How does a binder cover a greasy patch that has acidic side chains along its border? Nonpolar surfaces gain from being buried, whereas a carboxylate needs water or a polar partner. That is the problem posed by this site on a DUF3764 domain-containing protein from Rhodospirillales, shown here as a sequence that may be one domain of it.

Target: MSLTAIITFEISNTYEEWEPGFYAAQPTARKAGIYDLAHGYDPENPNKCMVVVQAPSVEALQEFFNKNVEAVAASGHIIESTLISFYNV

Starting binder, a helical miniprotein of 84 residues: SEEELSIEELVEKYIKIARKILGKKAEDEKVKELEKALKKKPSLSALYKLAMLVIQMGARSAPRSDIRNFRRLFRILRKKLEKQ

Computed backbone of the complex, before any changes:
Amino acid sequence: MSLTAIITFEISNTYEEWEPGFYAAQPTARKAGIYDLAHGYDPENPNKCMVVVQAPSVEALQEFFNKNVEAVAASGHIIESTLISFYNV
Amino acid sequence: SEEELSIEELVEKYIKIARKILGKKAEDEKVKELEKALKKKPSLSALYKLAMLVIQMGARSAPRSDIRNFRRLFRILRKKLEKQ
């Protein structure tokens, strides 16, 4: 355990359409040491989503996204809208 | 108009703004490898991968105007590459 990342982004589909892809990715994320702590959307702007994860390092999260970016984009995640903040825990 | 530029011209502009956002981190080997890949054969995969590195490594501390330019060029390139 080493850090929490808060990830915000927009989706091009609906949360109902996006969320199954997020759940499907969790076994792969767990193998990389990345654990879902929370995820959701802005109730006033449901295309604005957030995910909070625990990650072993910044590098581990970088690698996960790099290896999986096409699947992330295919789930509806609008790549260029992404913001990531890191916090030691 | 940036939308009328060639993919090659847009890739050059995109890499330029990416490097500006990254600063010293533009010398990272993974960044340089993706820049080379995007120049050699522009693809959605290379576009996305470089974008995620820029976001993870430099976007938080970069001026908002540079982030806006980055996002604008990304969107234009994505649209052009989707049409191929």

All structures and effects here are computed, by comparing modelled interfaces, and none is measured.

The binder meets the target with its third and fourth helices. Helix 3 lies across the target's nonpolar Phe65, Val69, Ile79 and Ile84, while helix 4 faces the target's Glu80. Each variant makes one substitution in the working design, the best one so far, and is compared with it.

Binder Ala51, in helix 3, only grazes the target's Ile79. What does A51L, a larger nonpolar side chain, do?

Prediction: The effect is strongly negative. The variant has no reliable modelled placement on the target, so there are no new contacts to examine. Leucine may be too bulky for this spot, crowding either the interface or the binder's own helices. Ala51 stays.

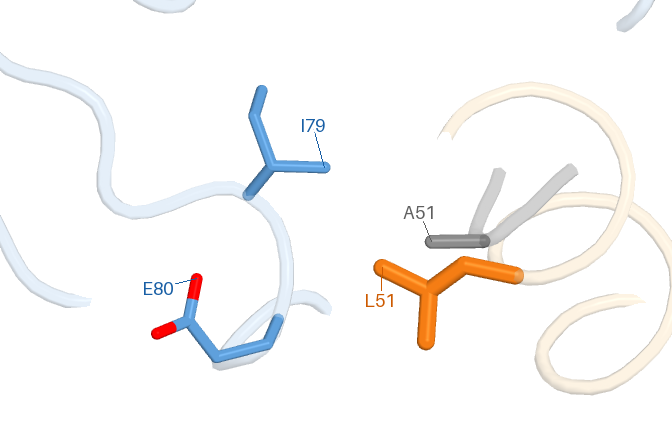
A51L near target Ile79 and Glu80, with the old side chain in gray, the new one in orange and target residues in blue. The close-ups each come from a single predicted structure, whose polar contacts are dashed; some don't hold up in repeat predictions, and the text doesn't count them.

Binder Lys49, also in helix 3, rests against the target's Asn66 and Val69. How does K49S fare?

Prediction: It is expected to hurt badly, and again no dependable binding arrangement emerges. Lysine's long hydrocarbon stem can cover nonpolar surface while its charged tip stays in water. Serine probably lacks the reach, and it also favors helices less. Lys49 is kept.

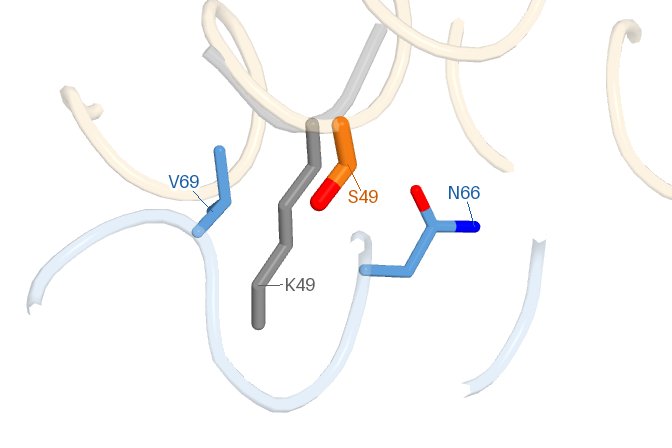
K49S with target Asn66 and Val69.

Binder Gln56, in helix 3, hydrogen-bonds to the backbone of the target's Leu61 and lies against Gln62 and Ile84. What follows from Q56M?

Prediction: The substitution is predicted to stabilize the complex greatly. Met56 gives up the hydrogen bond but nestles among the target's Leu61, Gln62, Phe65, Ile84 and Phe86. This largely nonpolar pocket between helix and strand seems to suit a flexible thioether much better than an amide of similar length. Q56M enters the working design.

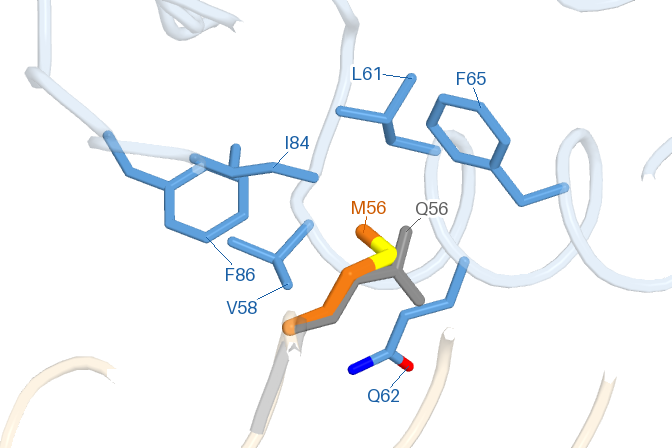
Q56M among target Leu61, Gln62, Phe65, Ile84 and Phe86.

One helical turn earlier, binder Met52 covers the target's Phe65 and Ile79. What is the effect of M52G?

Prediction: The effect is negative. Gly52 just brushes Phe65 and Asn66. Binder Tyr48, Leu53 and Ile55 pick up contacts with the target's Glu70, Asn66 and Ile79, respectively, while binder Phe74 loses Ile79. These shifts apparently cannot replace the buried methionine, and glycine may loosen the helix too. Met52 remains.

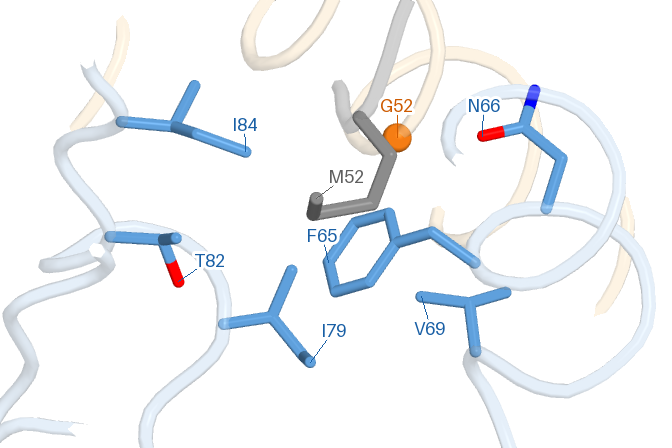
M52G with target Phe65, Asn66, Ile79 and their neighbors.

Binder Arg60, in helix 3, makes only glancing contact with the target's Phe86. What happens with R60W?

Prediction: The effect is essentially neutral. Trp60 lies against the target's Leu83 and Ser85, and binder Met52 gains a contact with Thr82. Position 60 probably sits at the rim of the interface, where added contact need not bring added stability. The substitution is not adopted.

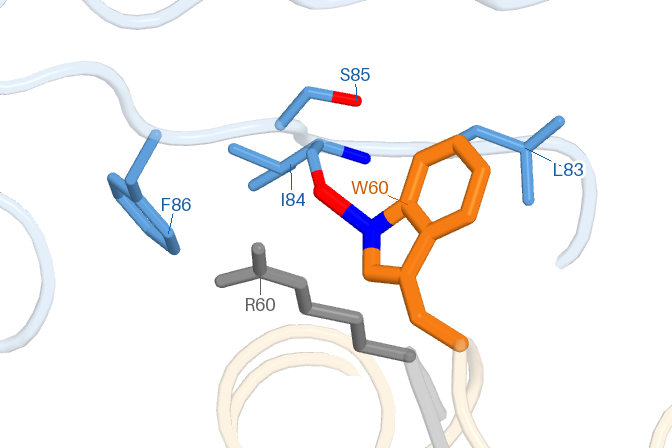
R60W beside target Leu83, Ile84, Ser85 and Phe86.

In helix 4, binder Arg71 lies along the target's Glu80 and hydrogen-bonds to its backbone. How does R71A compare?

Prediction: It is predicted to destabilize the complex severely. Ala71 still touches Glu80, and binder Ile55 gains the target's Ile79, but the hydrogen bond is gone. Arginine's combination of reach, hydrogen bonding and positive charge likely suits this acidic spot, and alanine offers none of them. Arg71 stays.

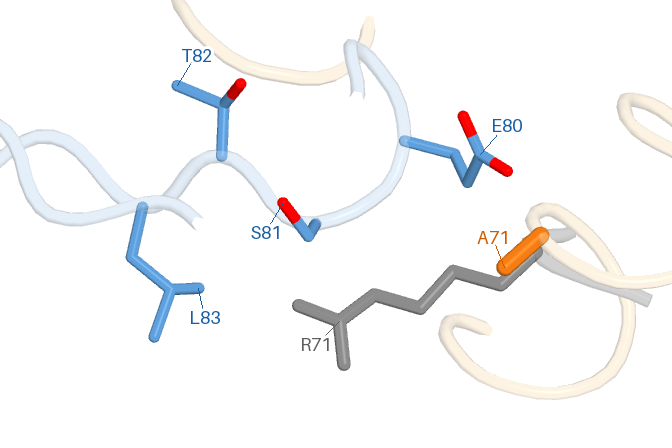
R71A with target Glu80, Ser81, Thr82 and Leu83.

R71I puts a branched hydrocarbon in place of that same arginine against the target's Glu80. What is expected?

Prediction: This variant is expected to hurt, though less than the alanine one. Ile71 contacts Glu80 without the backbone hydrogen bond. Its bulk may recover some packing, but it has no polar group to offer. The working design is unchanged.

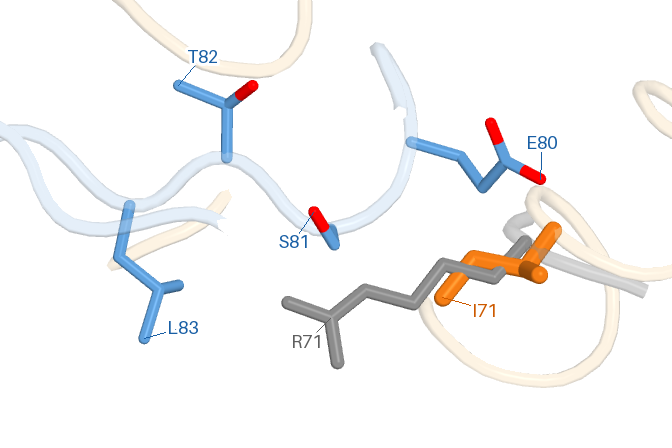
R71I with target Glu80, Ser81, Thr82 and Leu83.

Binder Lys30 sits in helix 2 and only skims the target's Glu63. What does K30Y do?

Prediction: The effect is negative. Tyr30 forms a hydrogen bond to the target's Asn66, while binder Met56 loses contact with Phe65. A peripheral bond may have come at the expense of central packing, and removing a positive charge near Glu63 could add to the cost. Lys30 is retained.

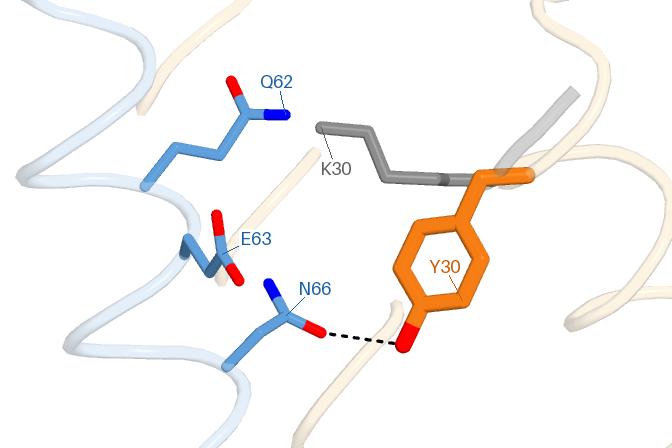
K30Y near target Gln62, Glu63 and Asn66.

Binder Arg78, in helix 4, forms a salt bridge with the target's Glu80. How does the complex respond to R78P?

Prediction: A large destabilization is expected, and the binder finds no convincing position on the target. Proline removes the charge and, lacking a backbone NH, tends to break helices. Either could be responsible, and this variant cannot separate them. Arg78 stays.

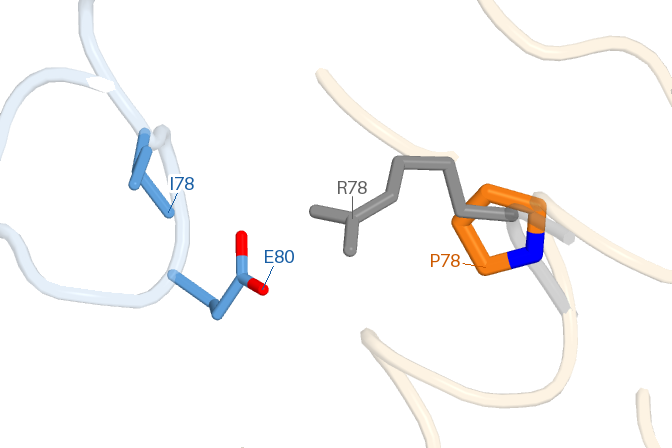
R78P, overlaid on the earlier design's pose, with target Ile78 and Glu80.

Binder Ile55, in helix 3, sits against the target's Thr82 and Ile84. What comes of I55H?

Prediction: It is expected to hurt considerably. His55 touches Glu80 and Thr82 and hydrogen-bonds to the Thr82 backbone, and binder Lys49 picks up Val69. The contact with Ile84 disappears, however. A polar ring is probably costly to bury here, and the new bond does not appear to repay the lost nonpolar fit. Ile55 is kept.

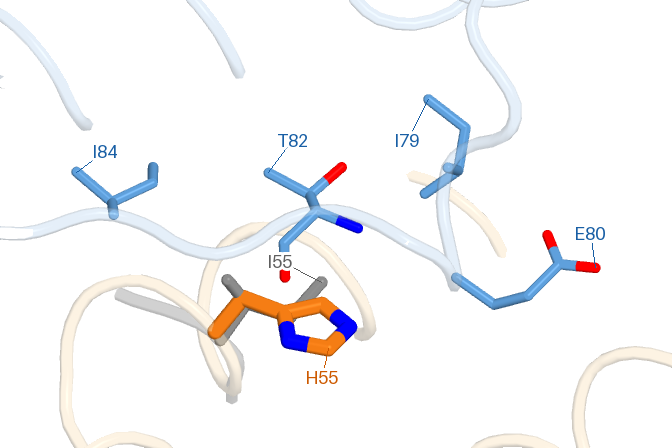
I55H among target Ile79, Glu80, Thr82 and Ile84.

Binder Arg71 still contacts the target's Glu80 and bonds to its backbone. What about R71Y, whose side chain can also donate a hydrogen bond?

Prediction: The effect is strongly negative, with no trustworthy model of the bound state. A rigid, uncharged ring may be a poor substitute for a flexible cation, although there are no contacts to confirm this. The arginine remains.

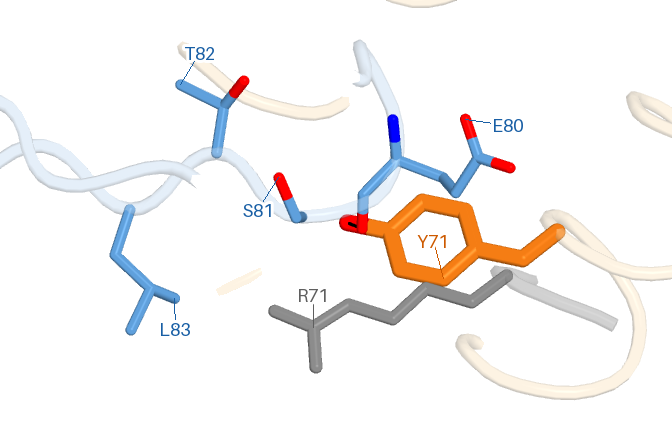
R71Y with target Glu80, Ser81, Thr82 and Leu83.

Binder Arg75, in helix 4, leans on the target's Glu80 and forms a salt bridge with it. What does R75F do?

Prediction: It is predicted to destabilize the complex markedly. Phe75 hardly reaches Glu80, and neighboring binder Phe74 loses the target's Ile79. Losing the charge pair is the likely cause, perhaps compounded by a shift of the helix. Arg75 stays.

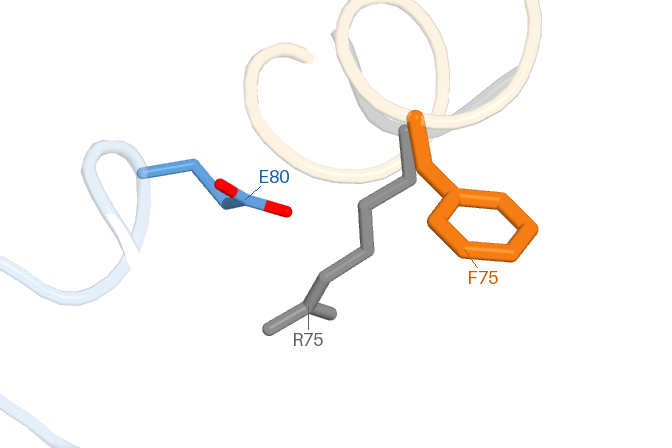
R75F with target Glu80.

Binder Val54, in helix 3, has no consistent contact with the target. What is the effect of V54I, which adds one carbon?

Prediction: The effect is positive. Ile54 makes no lasting target contact either, so the interface does not explain the gain. Better packing within the binder, steadying helix 3, is one possibility. V54I joins Q56M in the working design.

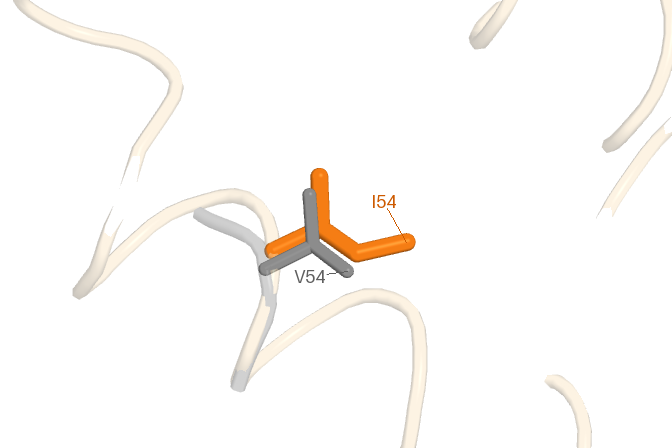
V54I, with no target residue close enough to be drawn.

In this working design, binder Arg60 rests on the target's Ser85. How does R60H fare?

Prediction: It is expected to make little difference. His60 lightly touches the target's Ile84 and Ser85, and binder Met52 gains Thr82. With arginine, tryptophan and histidine all performing similarly, this position seems to contribute little. Arg60 is left in place.

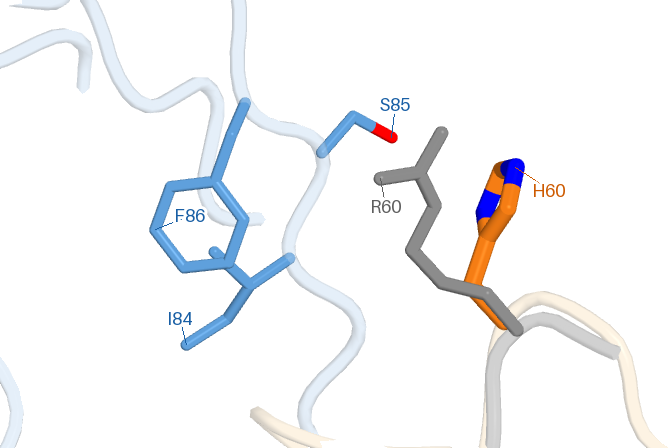
R60H beside target Ile84, Ser85 and Phe86.

With Ile54 now in the binder, R71Y again replaces the arginine that lies on the target's Glu80 and bonds to its backbone. What is the result in this setting?

Prediction: The effect is once more strongly negative. This time Tyr71 is modelled against Glu80 with a backbone hydrogen bond, while binder Ile55 gains Ile79 and binder Arg60 loses Ser85. The bond alone is therefore not enough. Alanine, isoleucine and tyrosine all lack arginine's charge and flexible length, which may be what matters. Arg71 is retained.

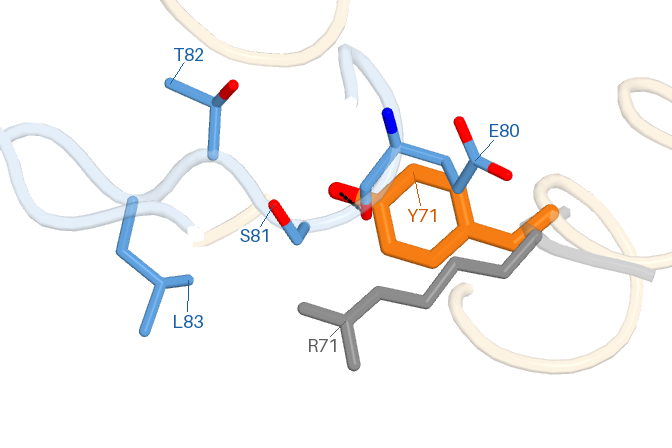
R71Y in the Ile54 design, with target Glu80, Ser81, Thr82 and Leu83.

Next door in helix 4, binder Phe70 just grazes the target's Glu80. What follows from F70W?

Prediction: It is expected to help. Trp70 settles against Glu80, although binder Met52 loses the target's Ile79 in this model. The larger ring probably reaches surface that phenylalanine misses, while leaving the nearby arginines available. F70W is carried forward.

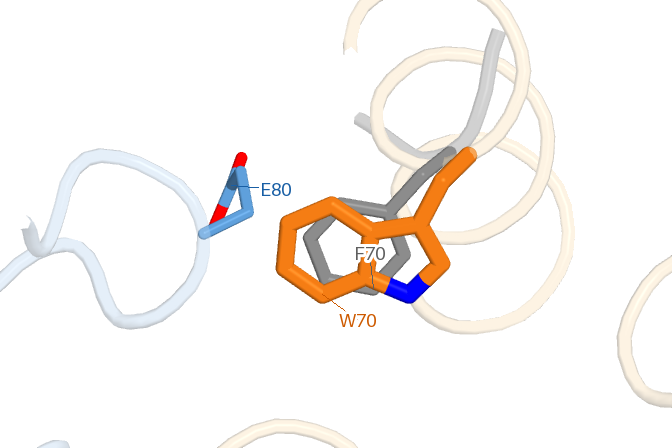
F70W with target Glu80.

Binder Lys13, in helix 1, makes no regular contact with the target. What does the charge reversal K13E do?

Prediction: The predicted effect is negative and large, and no credible bound arrangement is found. Direct contacts offer no explanation. The new charge might upset interactions within the binder or weaken its attraction to an acidic site. Lys13 stays.

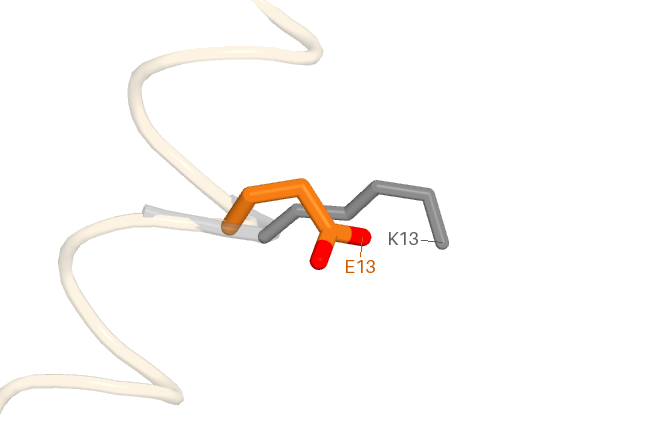
K13E, overlaid on the earlier design's pose, with no target residue near enough to be drawn.

Binder Ala59, in helix 3, has no persistent target contact. What happens with A59M?

Prediction: The substitution is predicted to stabilize the complex. Met59 makes only light contact with the target's Leu83, too little to explain the gain with confidence. It may extend the nonpolar surface toward the target's strand or support the binder's own packing. A59M is adopted.

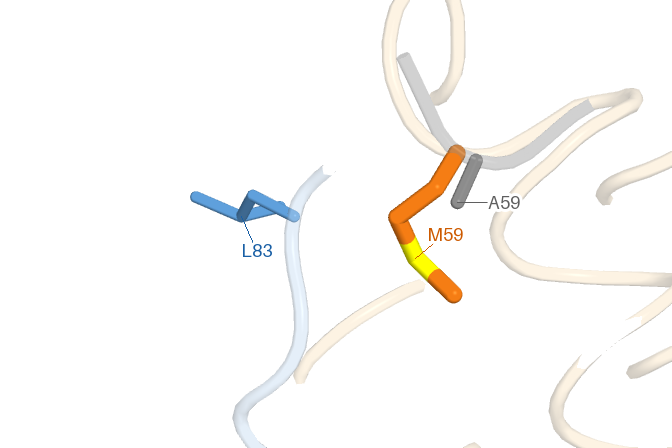
A59M with target Leu83.

The best design overall thus carries V54I, Q56M, A59M and F70W. Its interface is modelled with confidence, includes the contact of binder Met52 with target Ile79 again, and is predicted to be much more favorable than the starting one.

Final binder: SEEELSIEELVEKYIKIARKILGKKAEDEKVKELEKALKKKPSLSALYKLAMLIIMMGMRSAPRSDIRNWRRLFRILRKKLEKQ

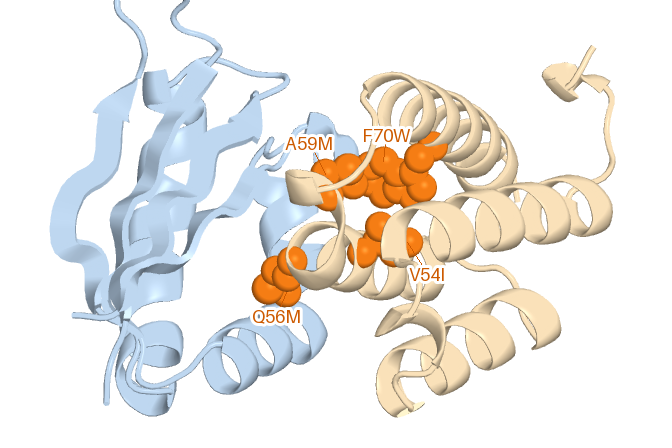
The final complex, with the target in pale blue, the binder in pale orange and the side chains that differ from the start as orange spheres.

What does this target want from a binder? On helix 3, the predictions favor nonpolar side chains of fitting size. Met56 fills the pocket around the target's Leu61, Phe65, Ile84 and Phe86, Met52 covers Phe65 and Ile79, and Ile55 meets Thr82 and Ile84. Position 49 does better with long lysine than with serine, and position 51 with small alanine than with leucine. Ile54 and Met59 are favored despite little or no target contact, while position 60 seems tolerant. Binder Tyr48, on target Val69, Ala73 and Ile79, and binder Ser45, bonded to target Glu70, also belong to the interface but are untested.

On helix 4, the predictions favor surrounding the target's Glu80 with arginines at 71, 75 and 78, alongside aromatic Trp70 and the untested Phe74. They disfavor uncharged replacements for those arginines, glycine at 52 or proline at 78, an acidic residue at 13, and new hydrogen bonds that come with lost nonpolar packing, as at positions 30 and 55.